# Mutating a nanobody against RusA

The target is a bacterial RusA family crossover junction endodeoxyribonuclease: MIWTDHSVIRGPMGGVLYPVCPVPAPRQVRSDKWKPRPMVQKYRAFRDHIRLLKPRVENGAEIIFYLPMPKSWSKKKKSEMDGQPHRQTPDLDNLAKSFLDSVFDSDAHFSALCLEKYWAKQGGIEVVNEQG

The starting binder is a 116-residue nanobody: EVKLVESGGGLVQPGGSLRLSCAASGSTFILALMGWYRQTPGKQRDLVADISSRGRTAYGDSVKGRFTISRDNTKNTVYLQMNSLKPEDTAVYYCYGRDFSLERYWGQGTQVTVSS

Computed backbone of the complex, before any changes:
Amino acid sequence: MIWTDHSVIRGPMGGVLYPVCPVPAPRQVRSDKWKPRPMVQKYRAFRDHIRLLKPRVENGAEIIFYLPMPKSWSKKKKSEMDGQPHRQTPDLDNLAKSFLDSVFDSDAHFSALCLEKYWAKQGGIEVVNEQG
Amino acid sequence: EVKLVESGGGLVQPGGSLRLSCAASGSTFILALMGWYRQTPGKQRDLVADISSRGRTAYGDSVKGRFTISRDNTKNTVYLQMNSLKPEDTAVYYCYGRDFSLERYWGQGTQVTVSS
């Protein structure tokens, strides 16, 4: 998927689509400061990418996570699951924590959010704010 | 294979109206997002309007208030009502869609010319 710097990318739900694969937040331990495990390195790269993109997330937003279907699935399985709700790990709340911690330094103050995750051919995060 | 087929373009006088249609064929499911981009020679395609399957709309600033997008999910078709047309609306109008897997589809384009 190729993104341009000059246009907002429109997602399937009518929001702004960010071309990043969702990554769950790992629990970091002290040894990670010396030689971070691969999952911590992946999370830190994701966080840095999100901070570069600077997504706009308002109170009451819908946040939709698009998770790539496994390469091991048959073509038939992928056809059946394409666009269907994602009901496996990573957990939805862990994906939201990873994303929101990456967007905000601390003290994200939301009274309402709607969170969804779906199987897709490509990874992505879509944010639907009231203003579109 | 999903194909997007536009219709309704043409020549119209300033202040006139046109209605564009775009039907998605070759699929039994609806596209999540359908809409229109337009392009003049030598420029990038600019968003005109789009509409999600849930009815959420967006419009380009230059067309807001003059153009109305709608869709009929039973026909897998999107419509663009273009009122109060201006010469600067002259462009090739491309239907586009995006499915729930983030794949993007384009039509072949239809010419709209606004000239006295």

The site includes the target's R10–G14 loop, strand residues such as E62, Y66 and E116, and a patch around D82 and K121. The nanobody's CDR1 rests on the loop, CDR2 forms salt bridges with R10, E62 and E116, and CDR3 stretches from P12 to K121. Numbering is sequential along each chain, not an antibody scheme.

Every structure and outcome here is computed, not measured. Each design is built on and compared with the best so far, called the reference.

1. Binder L33, in CDR1, rests against target R10. Would dropping L33Q from the panel mean missing a better binder? Result: No, predicted binding falls sharply. No reliable pose emerges, perhaps because polar glutamine cannot replace leucine's hydrophobic packing.

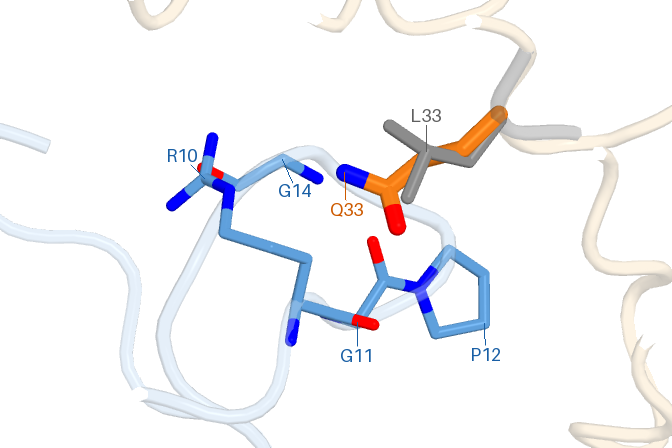
L33Q laid onto the reference pose near target R10 and P12, with the old side chain gray, the new one orange and target residues blue. Here and below, any dashes link polar atoms that lie close in one sampled model; the text goes by what most predictions agree on, which may be fewer bonds.

2. Binder S52 and F100 both contact target M13, while Y96 grazes target R10. How does S52K+Y96S+F100P change binding? Result: It severely erodes predicted binding. The complex has no dependable pose. Proline may distort CDR3, but any of the three could be responsible.

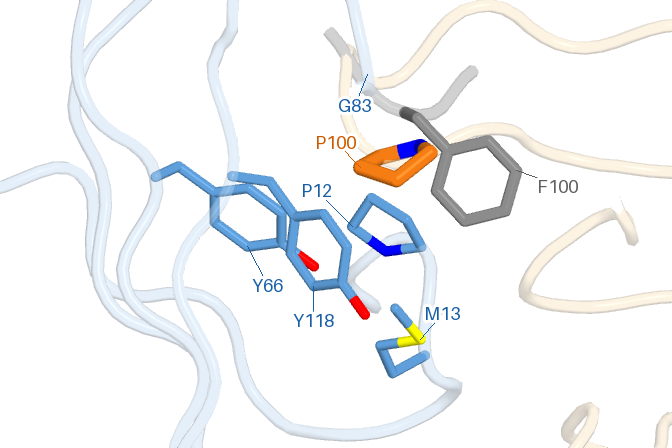
F100P near target P12, M13 and Y66.

3. In CDR3, R98 hydrogen-bonds to the target's R10 backbone and contacts G11, P12 and L17. Could R98V weaken the interaction? Result: Unlikely; it is predicted to strengthen it, and becomes the reference. V98 keeps the P12 contact, and binder R104 takes over the hydrogen bond. A compact, uncharged side chain may sit more comfortably beside this arginine-bearing loop.

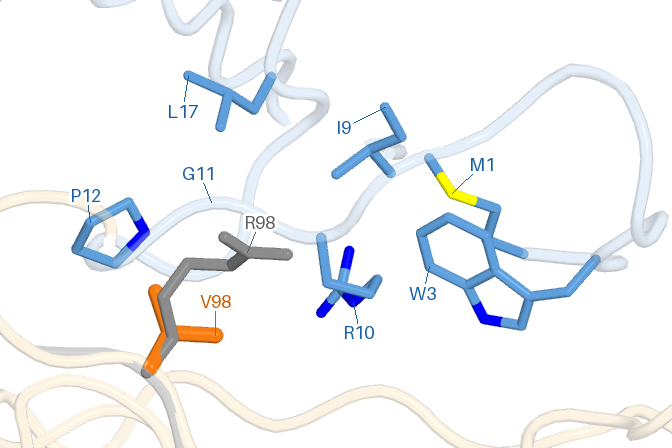
R98V near target R10, G11, P12 and L17.

4. Binder F29 has no steady contact, F100 lies against target M13, and E103 touches target K121 and hydrogen-bonds to Q122. Does F29R+F100L+E103R compromise recognition? Result: No, modelled recognition improves, and all three carry forward. R103 forms a salt bridge with target D82, though close to positive K121. R29 and L100 touch the target only lightly, and binder R54 gains a hydrogen bond to target Y118. No single mutation can be credited.

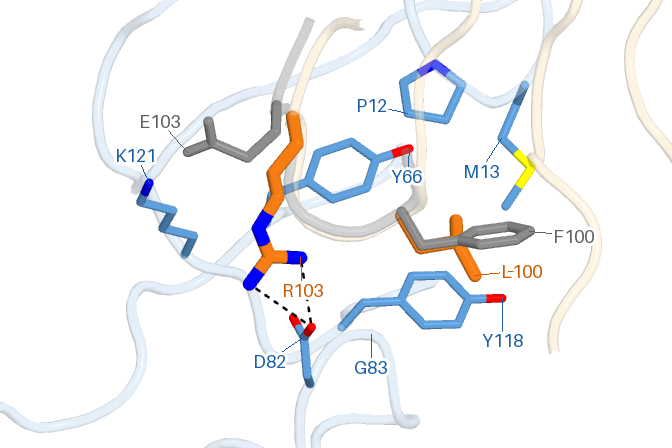
F100L+E103R near target M13, Y66, D82 and K121.

5. In CDR2, A58 grazes target R10 and Y59 makes no lasting contact. In CDR3, S101 hydrogen-bonds to target D82 and the K121 backbone, while L102 nestles among target P12, L17, Y66 and Q122. Would skipping A58S+Y59K+S101Y+L102S cost us a better binder? Result: No, computed binding declines steeply. No convincing pose remains, plausibly because two well-connected CDR3 residues change together.

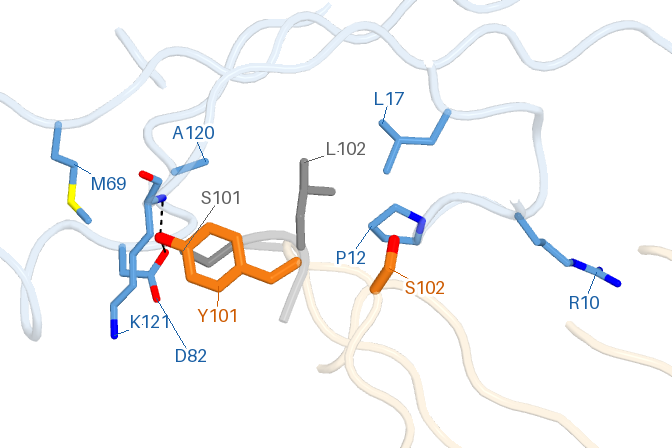
S101Y+L102S near target P12, L17, D82 and K121.

6. Binder R104 hydrogen-bonds to the target's R10 backbone. What does R104L do to binding? Result: Predicted binding stays about the same, and the reference stands. Leucine brushes target M1 and I2, while binder L100 gains contact with target G83. The hydrogen bond seems dispensable.

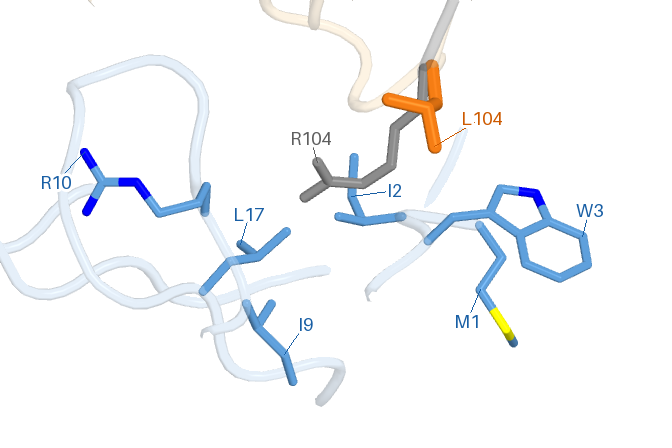
R104L near target M1, I2 and R10.

7. Binder L33 lies against target R10 and P12. Could L33R weaken the interaction? Result: Yes, it is expected to weaken it greatly. The pose shifts, with R33 contacting target P12 through G14 and bonding to the M13 backbone, but sitting near positive R10. Binder S52 loses target M13, and other CDR2 contacts rearrange. Repulsion may contribute, though the glutamine result suggests a broader need for a nonpolar side chain.

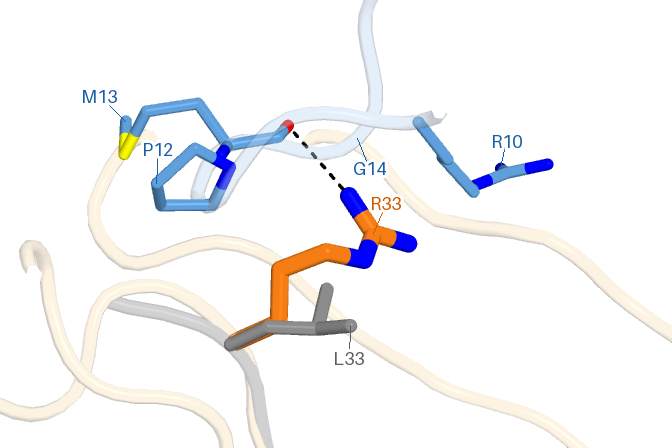
L33R near target R10, P12 and M13, with the old binder laid onto the new pose.

8. Binder R56 contacts target G14, V128 and the N129 backbone, and L102 sits among target P12, L17, Y66 and Q122. Binder R103 pairs with target D82, and R104 bonds to target R10. Does R56K+L102H+R103Q+R104L compromise recognition? Result: Yes, severely, in the prediction. K56 keeps its contacts and L104 reaches target I2, but H102 loses Q122, the D82 salt bridge disappears and the pose shifts. Binder S101 also loses its backbone-to-backbone bond with target K121, suggesting that CDR3 is unseated.

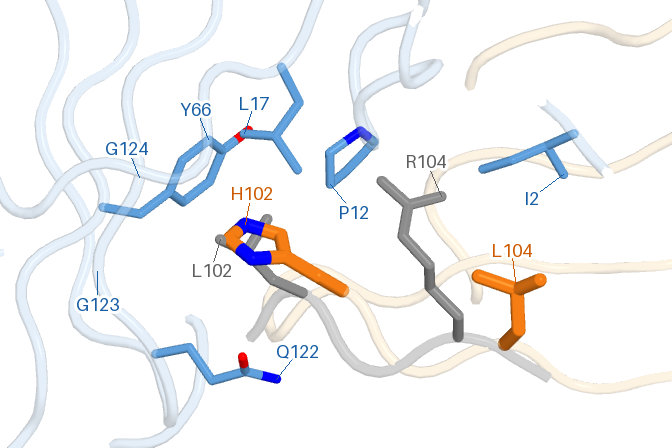
L102H+R104L near target I2, P12, Y66 and Q122.

9. Binder S101 fits against target A120 and K121, hydrogen-bonding to D82 and the K121 backbone. Would leaving out S101V mean overlooking a better binder? Result: No, predicted binding is far poorer. No trustworthy pose appears. Valine lacks the hydroxyl and adds a branch, both probably costly in a tight polar spot.

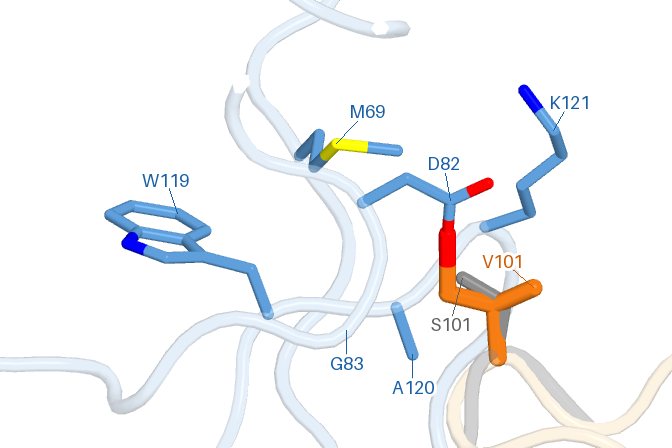
S101V near target D82, A120 and K121.

10. Binder A32 contacts target P12, which D99 only skims; S101 bonds to target D82 and K121, and R104 to target R10. How does A32I+D99Y+S101W+R104F affect binding? Result: Modelled binding drops drastically. The nanobody has no clear placement. Tryptophan crowding position 101 is a reasonable suspect, though all four positions change at once.

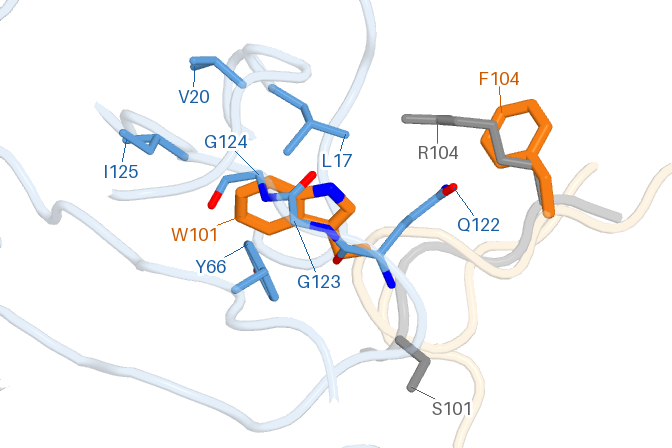
S101W+R104F laid onto the reference pose near target L17, Y66 and Q122.

11. Binder S101 hydrogen-bonds to target D82 and K121. Could S101T weaken the interaction? Result: Yes, a large loss is predicted. Threonine touches D82 without making those bonds, and binder R103 loses both D82 and K121. Keeping a hydroxyl is apparently insufficient, as the extra methyl may spoil the geometry.

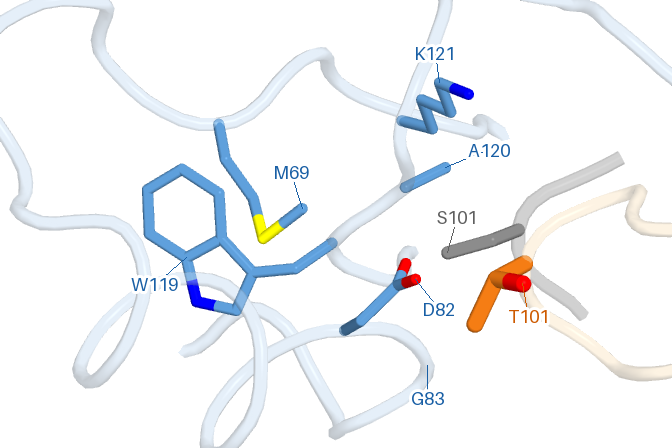
S101T near target D82, A120 and K121.

12. Binder L33 contacts target R10 and P12, Y96 skims R10, and S101 bonds to target D82 and K121. Does L33P+Y96W+S101G compromise recognition? Result: Yes, computed recognition suffers badly. No credible pose results. Glycine removes the hydroxyl and proline may bend CDR1, but the three effects cannot be separated.

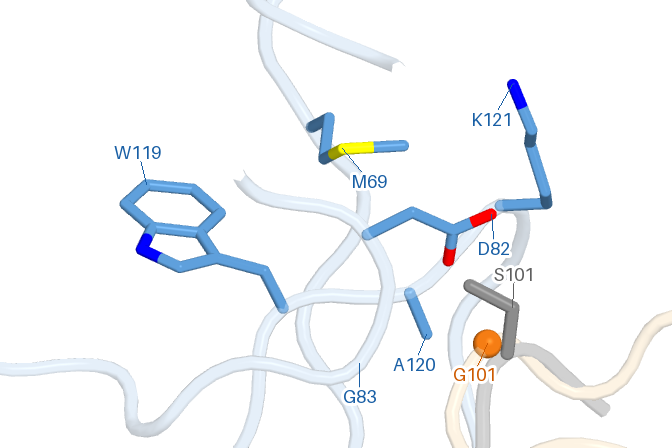
S101G near target M69, D82 and K121.

13. Binder V98 rests on target P12. Would dropping V98I mean missing a better binder? Result: No, it is predicted to bind about the same, so the reference keeps valine. Isoleucine still meets P12. Binder L33 and R104 lose target R10, and S101 loses its packing against target K121, apparently at little cost.

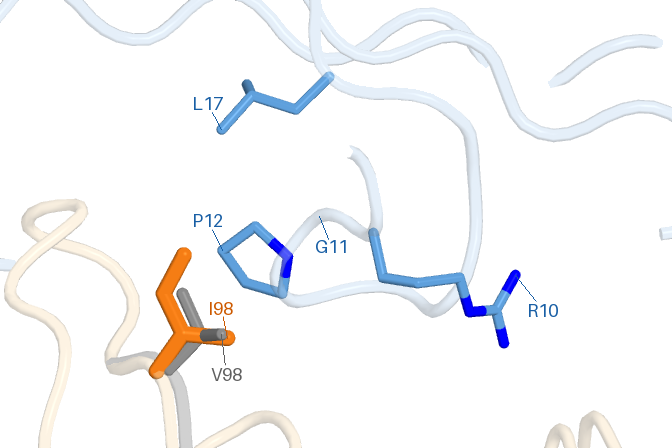
V98I near target R10, P12 and L17.

14. In CDR2, R56 lies along target G14 and V128 and bonds to the N129 backbone. How does R56Y change binding? Result: It erodes predicted binding. Tyrosine keeps V128 and hydrogen-bonds to target E62, but gives up G14 and N129. A long, flexible side chain probably spans these residues better.

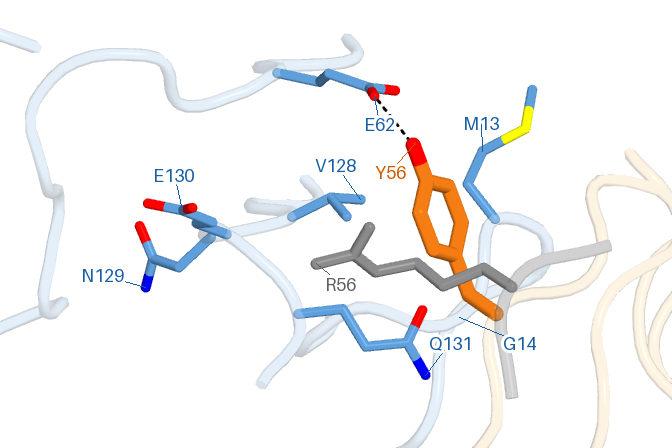
R56Y near target G14, E62, V128 and N129.

15. Binder R103 forms a salt bridge with target D82 and leans on K121. Could the reversion R103E weaken the interaction? Result: Unlikely; predicted binding stays similar, and the reference keeps arginine. Glutamate retains only the K121 contact. Relief of repulsion from K121 may offset the lost bridge.

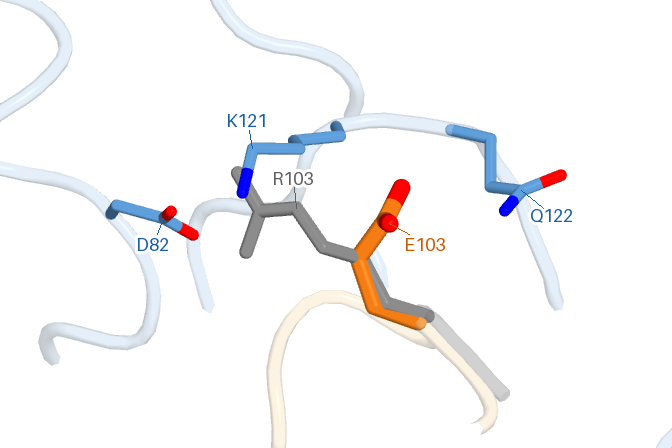
R103E near target D82, K121 and Q122.

16. Binder Y96 and D99 graze target R10 and P12 respectively, V98 contacts P12, and R104 bonds to the R10 backbone. Does Y96Q+V98I+D99Y+R104L compromise recognition? Result: No, predicted recognition improves, making this the reference. Q96 has no steady contact, I98 holds P12, Y99 skims it, and L104 meets target I2. Binder L100, S101 and L102 gain packing against target Y66, D82 and A120 respectively, while a few contacts go, including one S101 bond to K121. V98I and R104L each changed little alone, so the gain may come from the other two or from the combination.

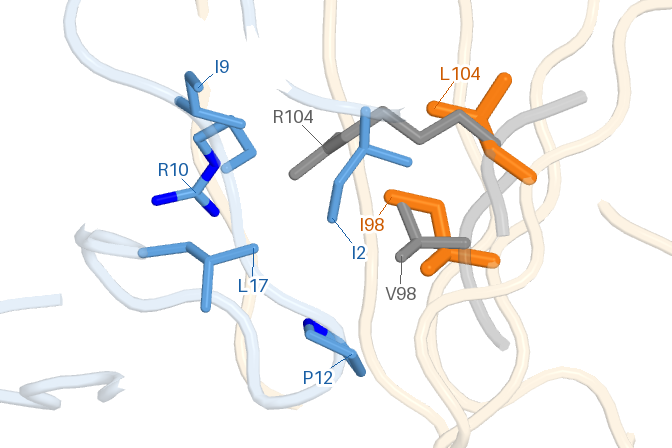
V98I+R104L near target I2, R10 and P12.

The best design overall is design 16, predicted to bind far better than the start, with a confidently modelled interface. It carries F29R+Y96Q+R98I+D99Y+F100L+E103R+R104L: EVKLVESGGGLVQPGGSLRLSCAASGSTRILALMGWYRQTPGKQRDLVADISSRGRTAYGDSVKGRFTISRDNTKNTVYLQMNSLKPEDTAVYYCQGIYLSLRLYWGQGTQVTVSS

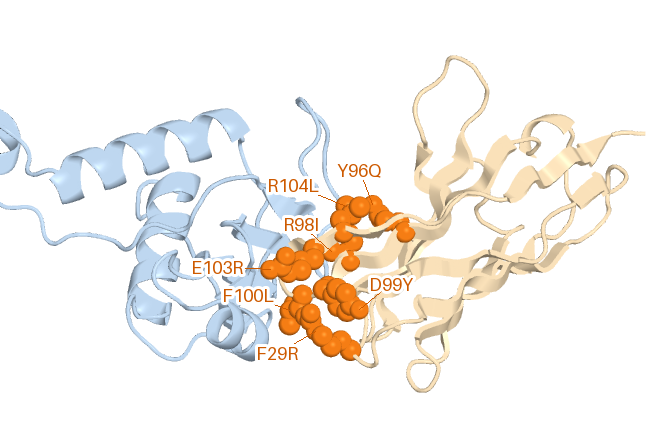
The final complex, with the target pale blue, the binder pale orange and side chains that differ from the start as orange spheres.

So what does this target want? The predictions favor serine at binder position 101, bonded to target D82 and backbone-paired with K121; even threonine or valine is costly. Around target P12 they favor nonpolar side chains: binder A32, L33, L102, and valine or isoleucine at 98. Binder L100 covers target M13, Y66 and Y118, and L104 reaches target I2.

Charged contacts surround this core. Binder D50 pairs with target R10, and binder R54 with target E62 and E116, though neither was varied. Binder R29 and R103 both pair with target D82, yet 103 tolerates either charge. Position 56 appears to prefer a long, flexible side chain reaching target G14 and N129. The predictions argue against polar or charged residues at 33, tyrosine at 56, and replacing S101.